The starting design was a 90-residue helical minibinder, and its target was a DUF4259 domain-containing protein from Anaeromyxobacter sp. PSR-1.

Target sequence: MGAWGSGVLQDDTALDFLDELRASDHPLDVMRDAFEAAATADYLEYGAGHGALVGAAVVDAILNGGTLGEEDQELETWISALDSGAAAGLRSAAVKACRRLIAPGSELDELWSENEEEYPRWRRGVEHIIQRLEAGAQPISHE

Starting design: HELTPEEREARERGRKLAARLLPHFQRALDKIHARVRDTGEVSPEEAERRFQRIRATFRFYAHILQLPEEDIEEQIRALEEYNARLVAAN

The two are predicted to dock like this:
Amino acid sequence: MGAWGSGVLQDDTALDFLDELRASDHPLDVMRDAFEAAATADYLEYGAGHGALVGAAVVDAILNGGTLGEEDQELETWISALDSGAAAGLRSAAVKACRRLIAPGSELDELWSENEEEYPRWRRGVEHIIQRLEAGAQPISHE
Amino acid sequence: HELTPEEREARERGRKLAARLLPHFQRALDKIHARVRDTGEVSPEEAERRFQRIRATFRFYAHILQLPEEDIEEQIRALEEYNARLVAAN
Repeated sequence: MGAWGSGVLQDDTALDFLDELRASDHPLDVMRDAFEAAATADYLEYGAGHGALVGAAVVDAILNGGTLGEEDQELETWISALDSGAAAGLRSAAVKACRRLIAPGSELDELWSENEEEYPRWRRGVEHIIQRLEAGAQPISHE
Repeated sequence: HELTPEEREARERGRKLAARLLPHFQRALDKIHARVRDTGEVSPEEAERRFQRIRATFRFYAHILQLPEEDIEEQIRALEEYNARLVAAN
């Protein structure tokens, strides 16, 4: 599963959060709130987990050119219009939320961990977003 | 191949997780039908398409949880009945 698998985008909870972002006058604030809610949750529920994951994927797409696993021109246009400087300010919050998502007490982590074959793929997908976000936090050479 | 104690425990955990998951999907249906009923933002036809996606996604997670097919179909029927009640209330 790359950064975002098609099965996850068929989840209406994930799509509903994305729709909320696209309808908002202040989508980066909505994402910041989702990251904070995830990072501070005693138990990270299914819906908040998807909010954190979608939000982090959007920040990654703004900053690093990643996709949400969809070829969707309207979505790409919407992402390209978002303020990349402001999105860079969400980088560490997105990483923290993603780390919470793959930690104990996360409903999505519990669900996926029941499947030995699929769990490493799901977990690596989240870790890959973390790695891309962290790599962009420091100056790097392009090769 | 017979089920080990570990395999039986994993299946029971999967059933519990699926039962906890179902309310999340029911809540997603509530939101969709509120948009049909309250604002008209969603047509009944679009609500049906989104229900089909919700059902497919729930079935996907049920397979991730390795539920027996009988248990999956029981949970799917519960979700279908829930959606039918929402449709009837519109």

All structures and binding effects described here were computed, not measured.

The binder laid its first two helices across an acidic surface interrupted by aromatic and aliphatic side chains. From helix 1, Arg13, Arg20, Lys31 and Arg35 formed salt bridges with target carboxylates, while Leu21, His24 and Phe25 gathered around target Tyr46. From helix 2, Phe60, Tyr61 and Ile64 rested against target Trp112, and Leu65 against target Leu111 and Glu114.

Each new design was made from, and compared with, the best one so far, called the reference. The starting design was the first reference.

## Design 1: I54F

Against the reference, I54F was computed to be negative for binding. Ile54, on binder helix 2, had leaned on target Asp12. Phenylalanine kept that contact and added a backbone hydrogen bond, but binder Lys31 lost its salt bridge to target Asp16, and binder Arg53 shifted its packing from target Leu15 to Asp12. The rigid ring may have unsettled its neighbours. The replacement was dropped.

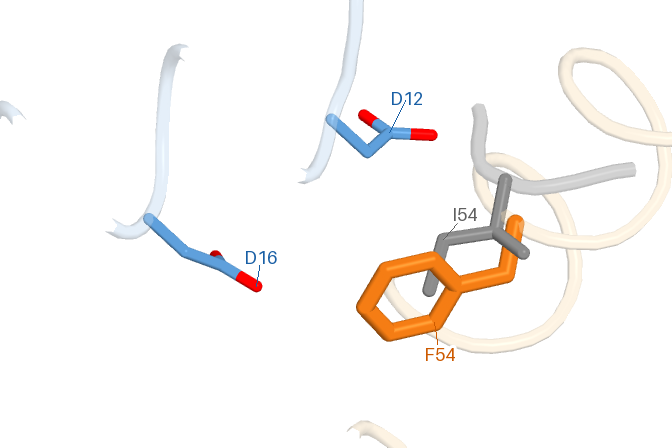
I54F near target Asp12 and Asp16, with the old side chain in gray, the new one in orange and target residues in blue. The close-ups each come from a single predicted structure, whose polar contacts are dashed; only those that persist from model to model count as bonds in the text.

## Design 2: R13F, A28V and Q66D

The variant with R13F, A28V and Q66D was predicted to bind far more weakly than the reference. It could not be placed reliably on the target, so its new contacts were unknown. Binder Arg13 had formed a salt bridge with target Glu114, and Gln66, in a binder loop, had hydrogen-bonded to that residue's backbone. Binder Ala28 had only grazed target Asp12. Removing a positive charge and adding a negative one near the same glutamate was a plausible cause, although the replacements were not separated. None was kept.

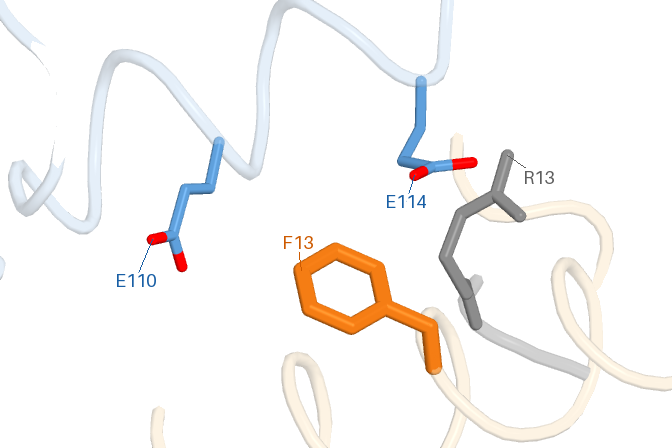
R13F beside target Glu110 and Glu114.

## Design 3: G14R, I32L and I54M

For the binder carrying G14R, I32L and I54M, predicted association was favored over the reference. On helix 1, Gly14 had hardly reached target Glu114, whereas arginine lay against it, paired with its charge and hydrogen-bonded to its backbone. Binder Leu32 made no lasting contact, and binder Met54 kept the packing on target Asp12 while adding a backbone hydrogen bond. Arginine offered the most visible explanation, but the gain belonged to the set. This design became the reference.

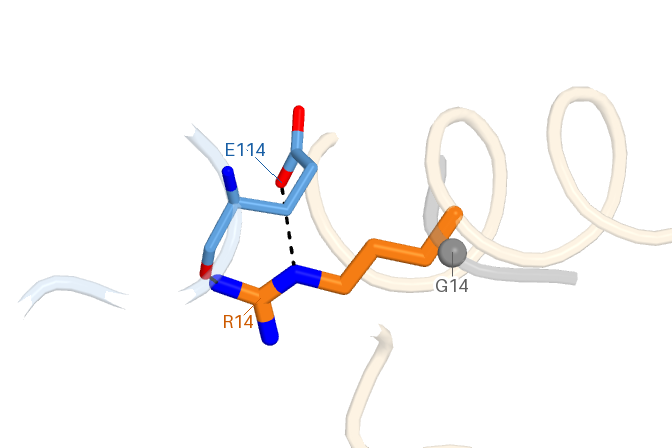
G14R beside target Glu114.

## Design 4: L21V, F60R and I64L

After L21V, F60R and I64L, the modelled interface was much less stable. Binder Val21 and Leu64 retained their predecessors' partners. Binder Phe60, however, had covered target Trp4, Gly5 and Trp112, and arginine there merely brushed target Gln10. Binder Tyr61 also lost its hold on target His50 and Trp112. Uncovering the aromatic patch may have been the main cost, though the other replacements could have contributed. The reference stayed.

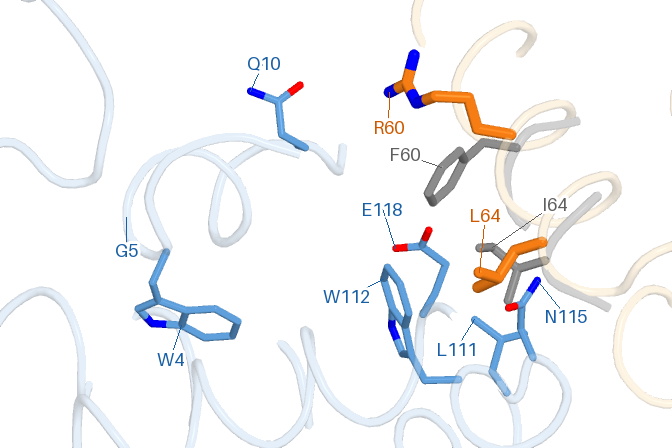
I64L and F60R among target residues including Trp4, Gln10, Trp112, Asn115 and Glu118.

## Design 5: R14G, M54I and Y61R

Together, R14G, M54I and Y61R were predicted to hurt binding badly. The first two restored starting residues, giving up Arg14's grip on target Glu114 and Met54's backbone hydrogen bond. On helix 2, Tyr61 had hydrogen-bonded to target Asp11 and His50 and packed against target Tyr46 and Trp112. Arginine found a salt bridge to Asp11 and new hydrogen bonds, but lost the His50 bond and the Tyr46 packing. Its effect could not be separated from the reversions, and the set was discarded.

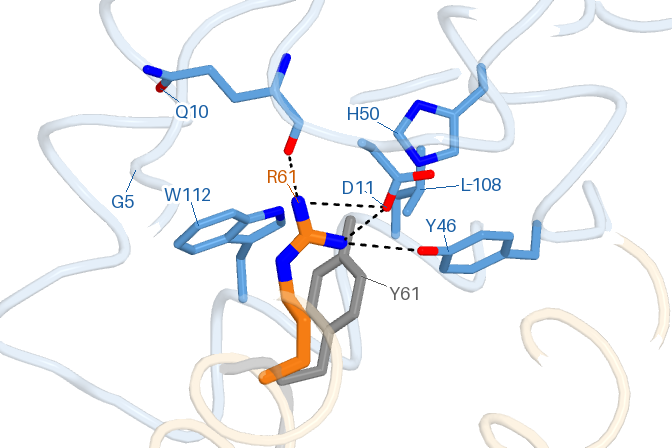
Y61R among target residues including Gln10, Asp11, Tyr46, His50 and Trp112.

## Design 6: R14K

The computed effect of R14K was negative for binding. Lysine still lay against target Glu114, but without arginine's salt bridge or backbone hydrogen bond, and binder Gln66 lost its own bond to that backbone. Since the charge was unchanged, the site probably depended on arginine's longer reach and its ability to donate hydrogen bonds in several directions. Arg14 was retained.

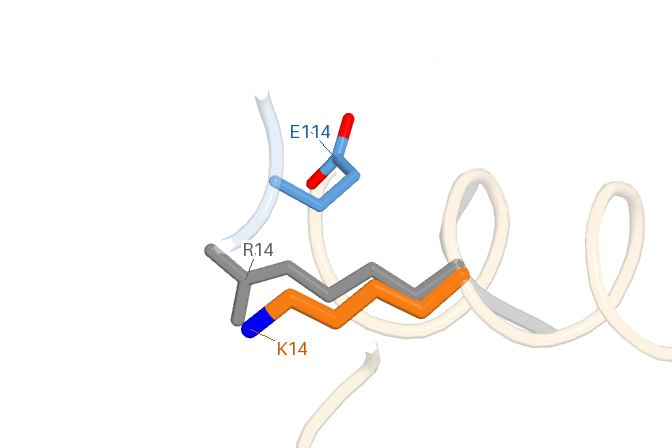
R14K next to target Glu114.

## Design 7: Y61H

The Y61H variant was expected to bind far more weakly than the reference. Histidine hydrogen-bonded to target Asp11 and Tyr46 and touched target Leu111, but lacked tyrosine's bond to target His50 and its packing on target Tyr46 and Trp112. The smaller ring apparently could not fill the space between the aromatics and reach the same polar partners. Tyr61 remained.

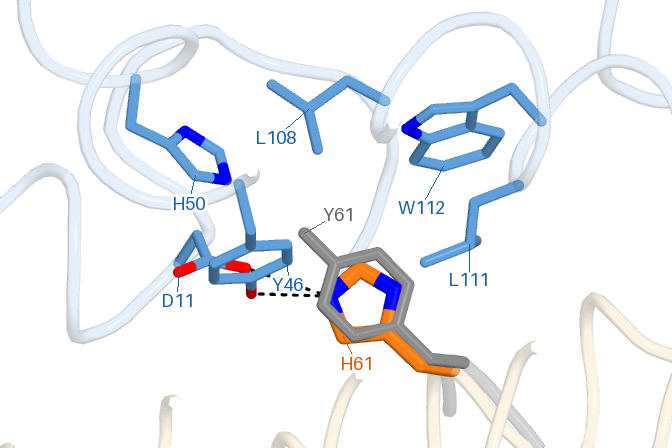
Y61H with target Asp11, Tyr46, His50, Leu108, Leu111 and Trp112.

## Design 8: R35M, T57I and F60Y

With R35M, T57I and F60Y, predicted association was on par with the reference. Binder position 35 had no stable partner in either design. On helix 2, Ile57 extended threonine's contact with target Asp11 to Trp4 and Asp12, and Tyr60 covered the same patch as phenylalanine. Meanwhile, binder Tyr61 lost its bond to target His50, and binder Arg53 its packing on Asp12. Gains and losses may have cancelled, and the set was not adopted.

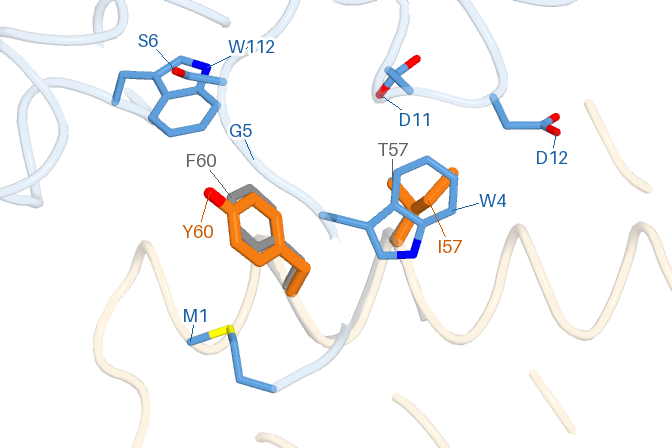
F60Y and T57I near target residues including Trp4, Gly5, Asp11, Asp12 and Trp112.

## Design 9: F25H

After F25H, the modelled interface was about as stable as before. Histidine on binder helix 1 rested against target Tyr46 as phenylalanine had, suggesting that a smaller, more polar ring was enough here. Binder Arg53 lost a salt bridge to target Asp12 without an evident penalty. The reference kept Phe25.

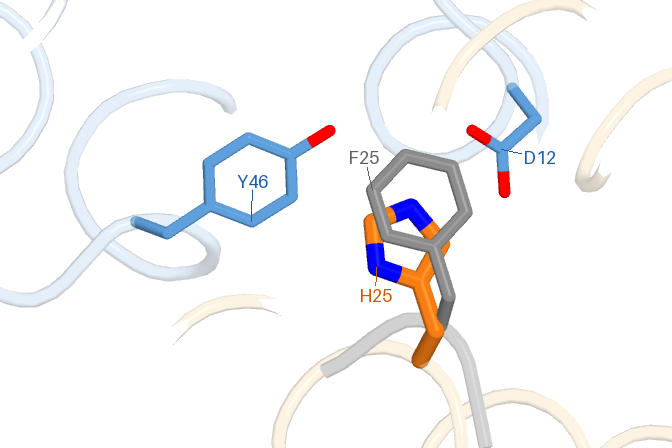
F25H with target Asp12 and Tyr46.

## Design 10: L65D

The L65D replacement was predicted to hurt binding severely. Leu65, at the end of binder helix 2, had nestled against target Leu111 and Glu114. No dependable bound arrangement emerged for the variant. Aspartate presumably removed a hydrophobic contact while bringing a negative charge up to a glutamate. Leucine stayed.

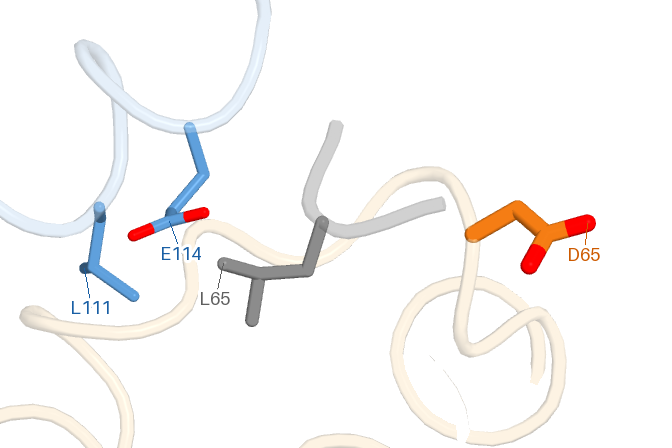
L65D, with the variant overlaid on the earlier design's pose, beside target Leu111 and Glu114.

## Design 11: L21Y

Relative to the reference, L21Y was computed to be strongly negative for binding. Leu21 on binder helix 1 had spanned target Tyr46 and Leu111, while tyrosine touched only Leu111. Binder Tyr61 also traded its packing on target Trp112 for Leu111. The larger side chain may have crowded this hydrophobic cluster, and it was rejected.

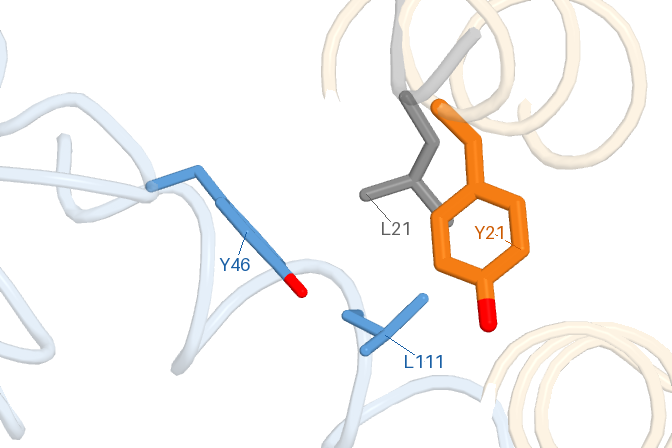
L21Y with target Tyr46 and Leu111.

## Design 12: T57I

The variant with T57I alone was predicted to bind about as well as the reference. On helix 2, isoleucine again added target Trp4 and Asp12 to threonine's contact with Asp11, while binder Arg53 moved its packing from Asp12 to target Leu15. The broader contact seemed to redistribute packing more than improve it. Thr57 was kept.

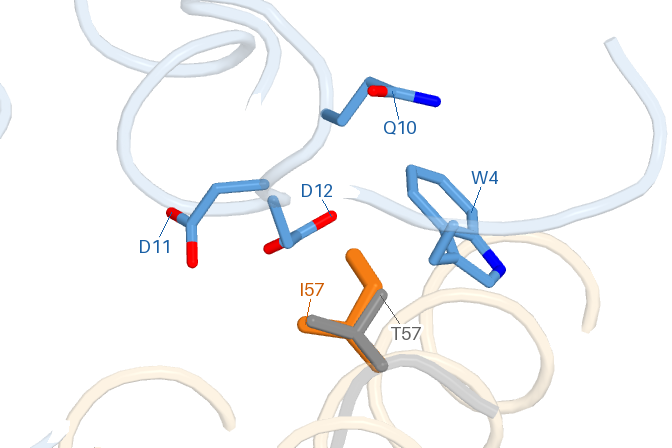
T57I near target Trp4, Gln10, Asp11 and Asp12.

## Design 13: A28K

For the binder carrying A28K, computed association was favored over the reference. Ala28 on helix 1 had made no persistent contact, whereas lysine formed salt bridges with target Asp12 and Asp16. Nearby, binder His24 switched from target Glu107 to Thr13, and binder Arg20 lost its bridge to target Glu110. Placing a long, positive side chain within reach of the aspartates apparently outweighed those losses. This design became the reference, adding A28K to G14R, I32L and I54M.

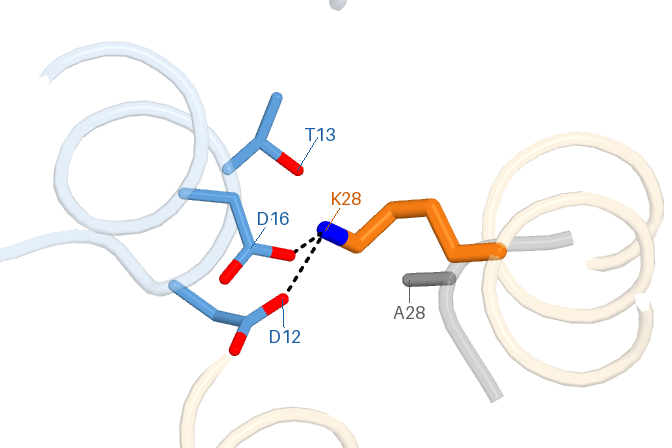
A28K with target Asp12, Thr13 and Asp16.

## Design 14: H63R, Q75F and A78E

After H63R, Q75F and A78E, the interface was expected to be about as stable as before. Position 63 on binder helix 2 only skimmed target Asn115 with either side chain, and positions 75 and 78 on helix 3 did not engage the target. Binder Leu21 and Phe60 lost some packing and Tyr61 gained some, with no clear net effect. The reference was unchanged.

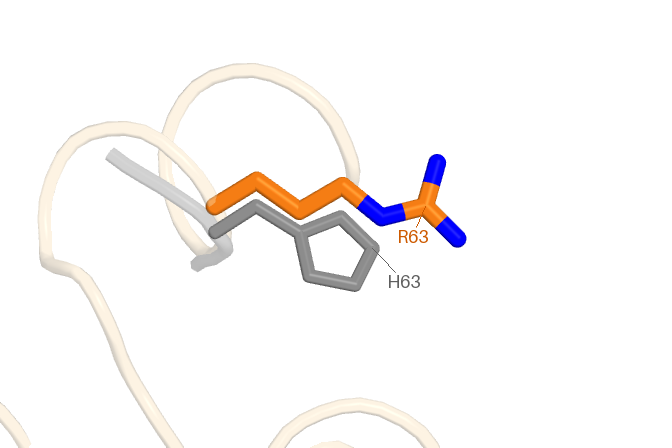
H63R, with no target residue near enough to be drawn.

## Design 15: L65I

The L65I replacement was predicted to be neutral for binding. Isoleucine preserved leucine's contacts with target Leu111 and Glu114, although binder Arg14 lost its backbone bond to Glu114 and the surrounding packing shifted. Set beside the aspartate result, this suggested that hydrophobic character mattered more than exact branching at the end of helix 2. Leu65 was retained.

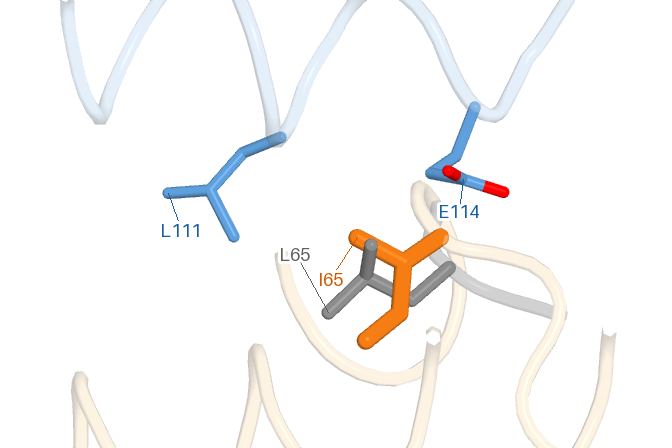
L65I beside target Leu111 and Glu114.

## Design 16: A34R, Q75F and A78E

The computed effect of A34R, Q75F and A78E on binding was flat. Neither position 34 on helix 1 nor the helix 3 positions held a target contact before or after. Unlike binder Lys28, the new arginine found no acidic partner, which suggested that added positive charge had to be well placed to help. None of the replacements was carried forward.

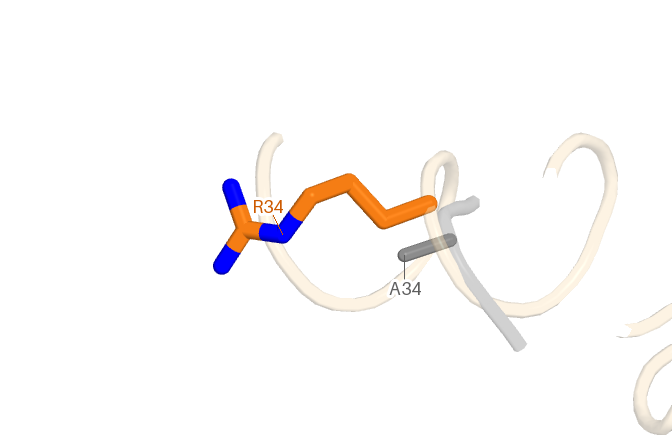
A34R, with no target residue close enough to show.

## Design 17: E12A

The E12A variant and the reference were predicted to bind about equally. Glu12 on binder helix 1 had no regular contact with the target, nor did alanine, and the other contacts were unchanged. Removing this negative charge seemed to matter little, even against an acidic partner. The reference stood.

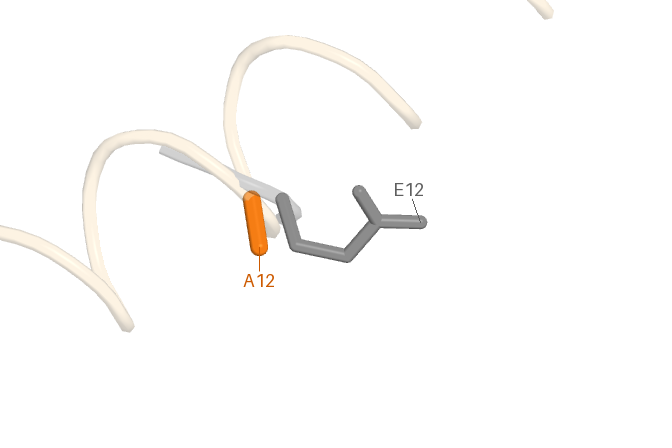
E12A on the binder, with no target residue within drawing range.

## Design 18: R53H, F60Y and Q66V

With R53H, F60Y and Q66V, predicted association was strongly disfavored relative to the reference. Arg53 on binder helix 2 had formed salt bridges with target Asp12 and Asp16. Histidine hydrogen-bonded to Asp12 but lost those bridges and the packing on target Leu15. In the binder loop, Val66 gave up glutamine's bond to the target Glu114 backbone, and binder Arg14 lost its bond there too. Tyr60 kept phenylalanine's contacts and had been tolerated in design 8, so suspicion fell on R53H, Q66V or both. The set was dropped.

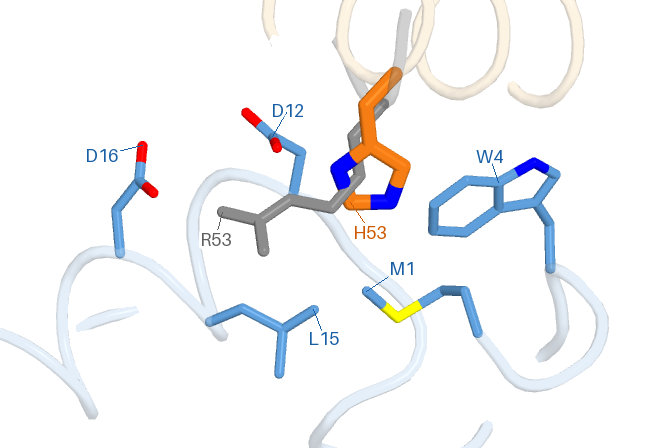
R53H with target Met1, Trp4, Asp12, Leu15 and Asp16.

## Design 19: A10K

After A10K, the modelled interface was roughly as stable as before. Neither alanine nor lysine at this early position in binder helix 1 settled against the target. A salt bridge appeared between binder Arg20 and target Glu45, but brought no discernible benefit. The replacement was not kept.

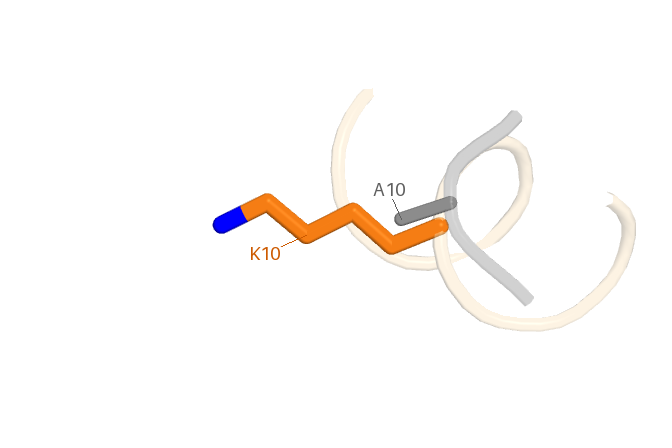
A10K, with no target residue sufficiently close to be drawn.

## The final design

The best design overall was design 13, which carried G14R, A28K, I32L and I54M. It was predicted to bind far better than the starting design, and its interface was modelled with confidence.

Final sequence: HELTPEEREARERRRKLAARLLPHFQRKLDKLHARVRDTGEVSPEEAERRFQRMRATFRFYAHILQLPEEDIEEQIRALEEYNARLVAAN

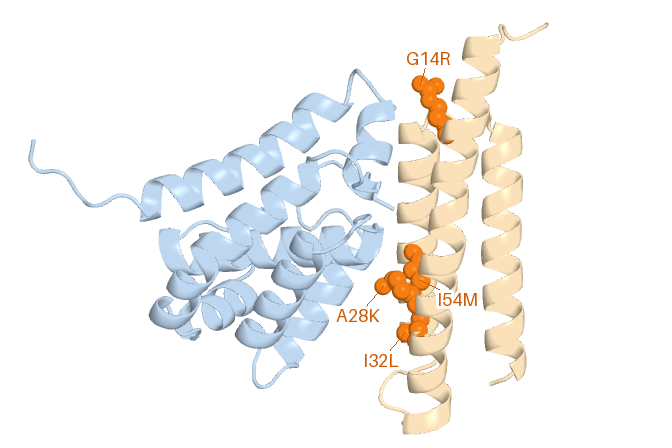
The whole final complex, with the target in pale blue, the binder in pale orange and side chains that differ from the start as orange spheres.

## What the predictions favored

The predictions favored long, positive side chains placed directly opposite the target's acidic sites. Binder Arg13 and Arg14 converged on target Glu114, supported by a hydrogen bond from binder Gln66, and arginine outperformed lysine at position 14. Across the interface, binder Lys28, Arg50 and Arg53 met the row of target Asp12, Asp16 and Asp19. The benefit of Lys28 was seen in isolation, while the contributions of Leu32 and Met54 remained unresolved.

Between these charged sites, the predictions favored closely fitted aromatic and aliphatic residues. Binder Tyr61 combined packing on target Tyr46 and Trp112 with hydrogen bonds to target Asp11 and His50. Position 60 suited phenylalanine or tyrosine over the target tryptophans, position 21 suited leucine, and position 65 accepted leucine or isoleucine. Binder positions 25 and 57 tolerated the alternatives tried.

The predictions argued against bulky rings at binder positions 21 and 54, histidine at 61 and aspartate at 65. Combinations that put arginine at 60 or 61, or removed Gln66 along with Arg13 or Arg53, also fared poorly. Replacements away from the interface did little for predicted binding, whatever their charge. The favored route was to preserve the hydrophobic centre and extend positive side chains from small residues that already faced a target carboxylate.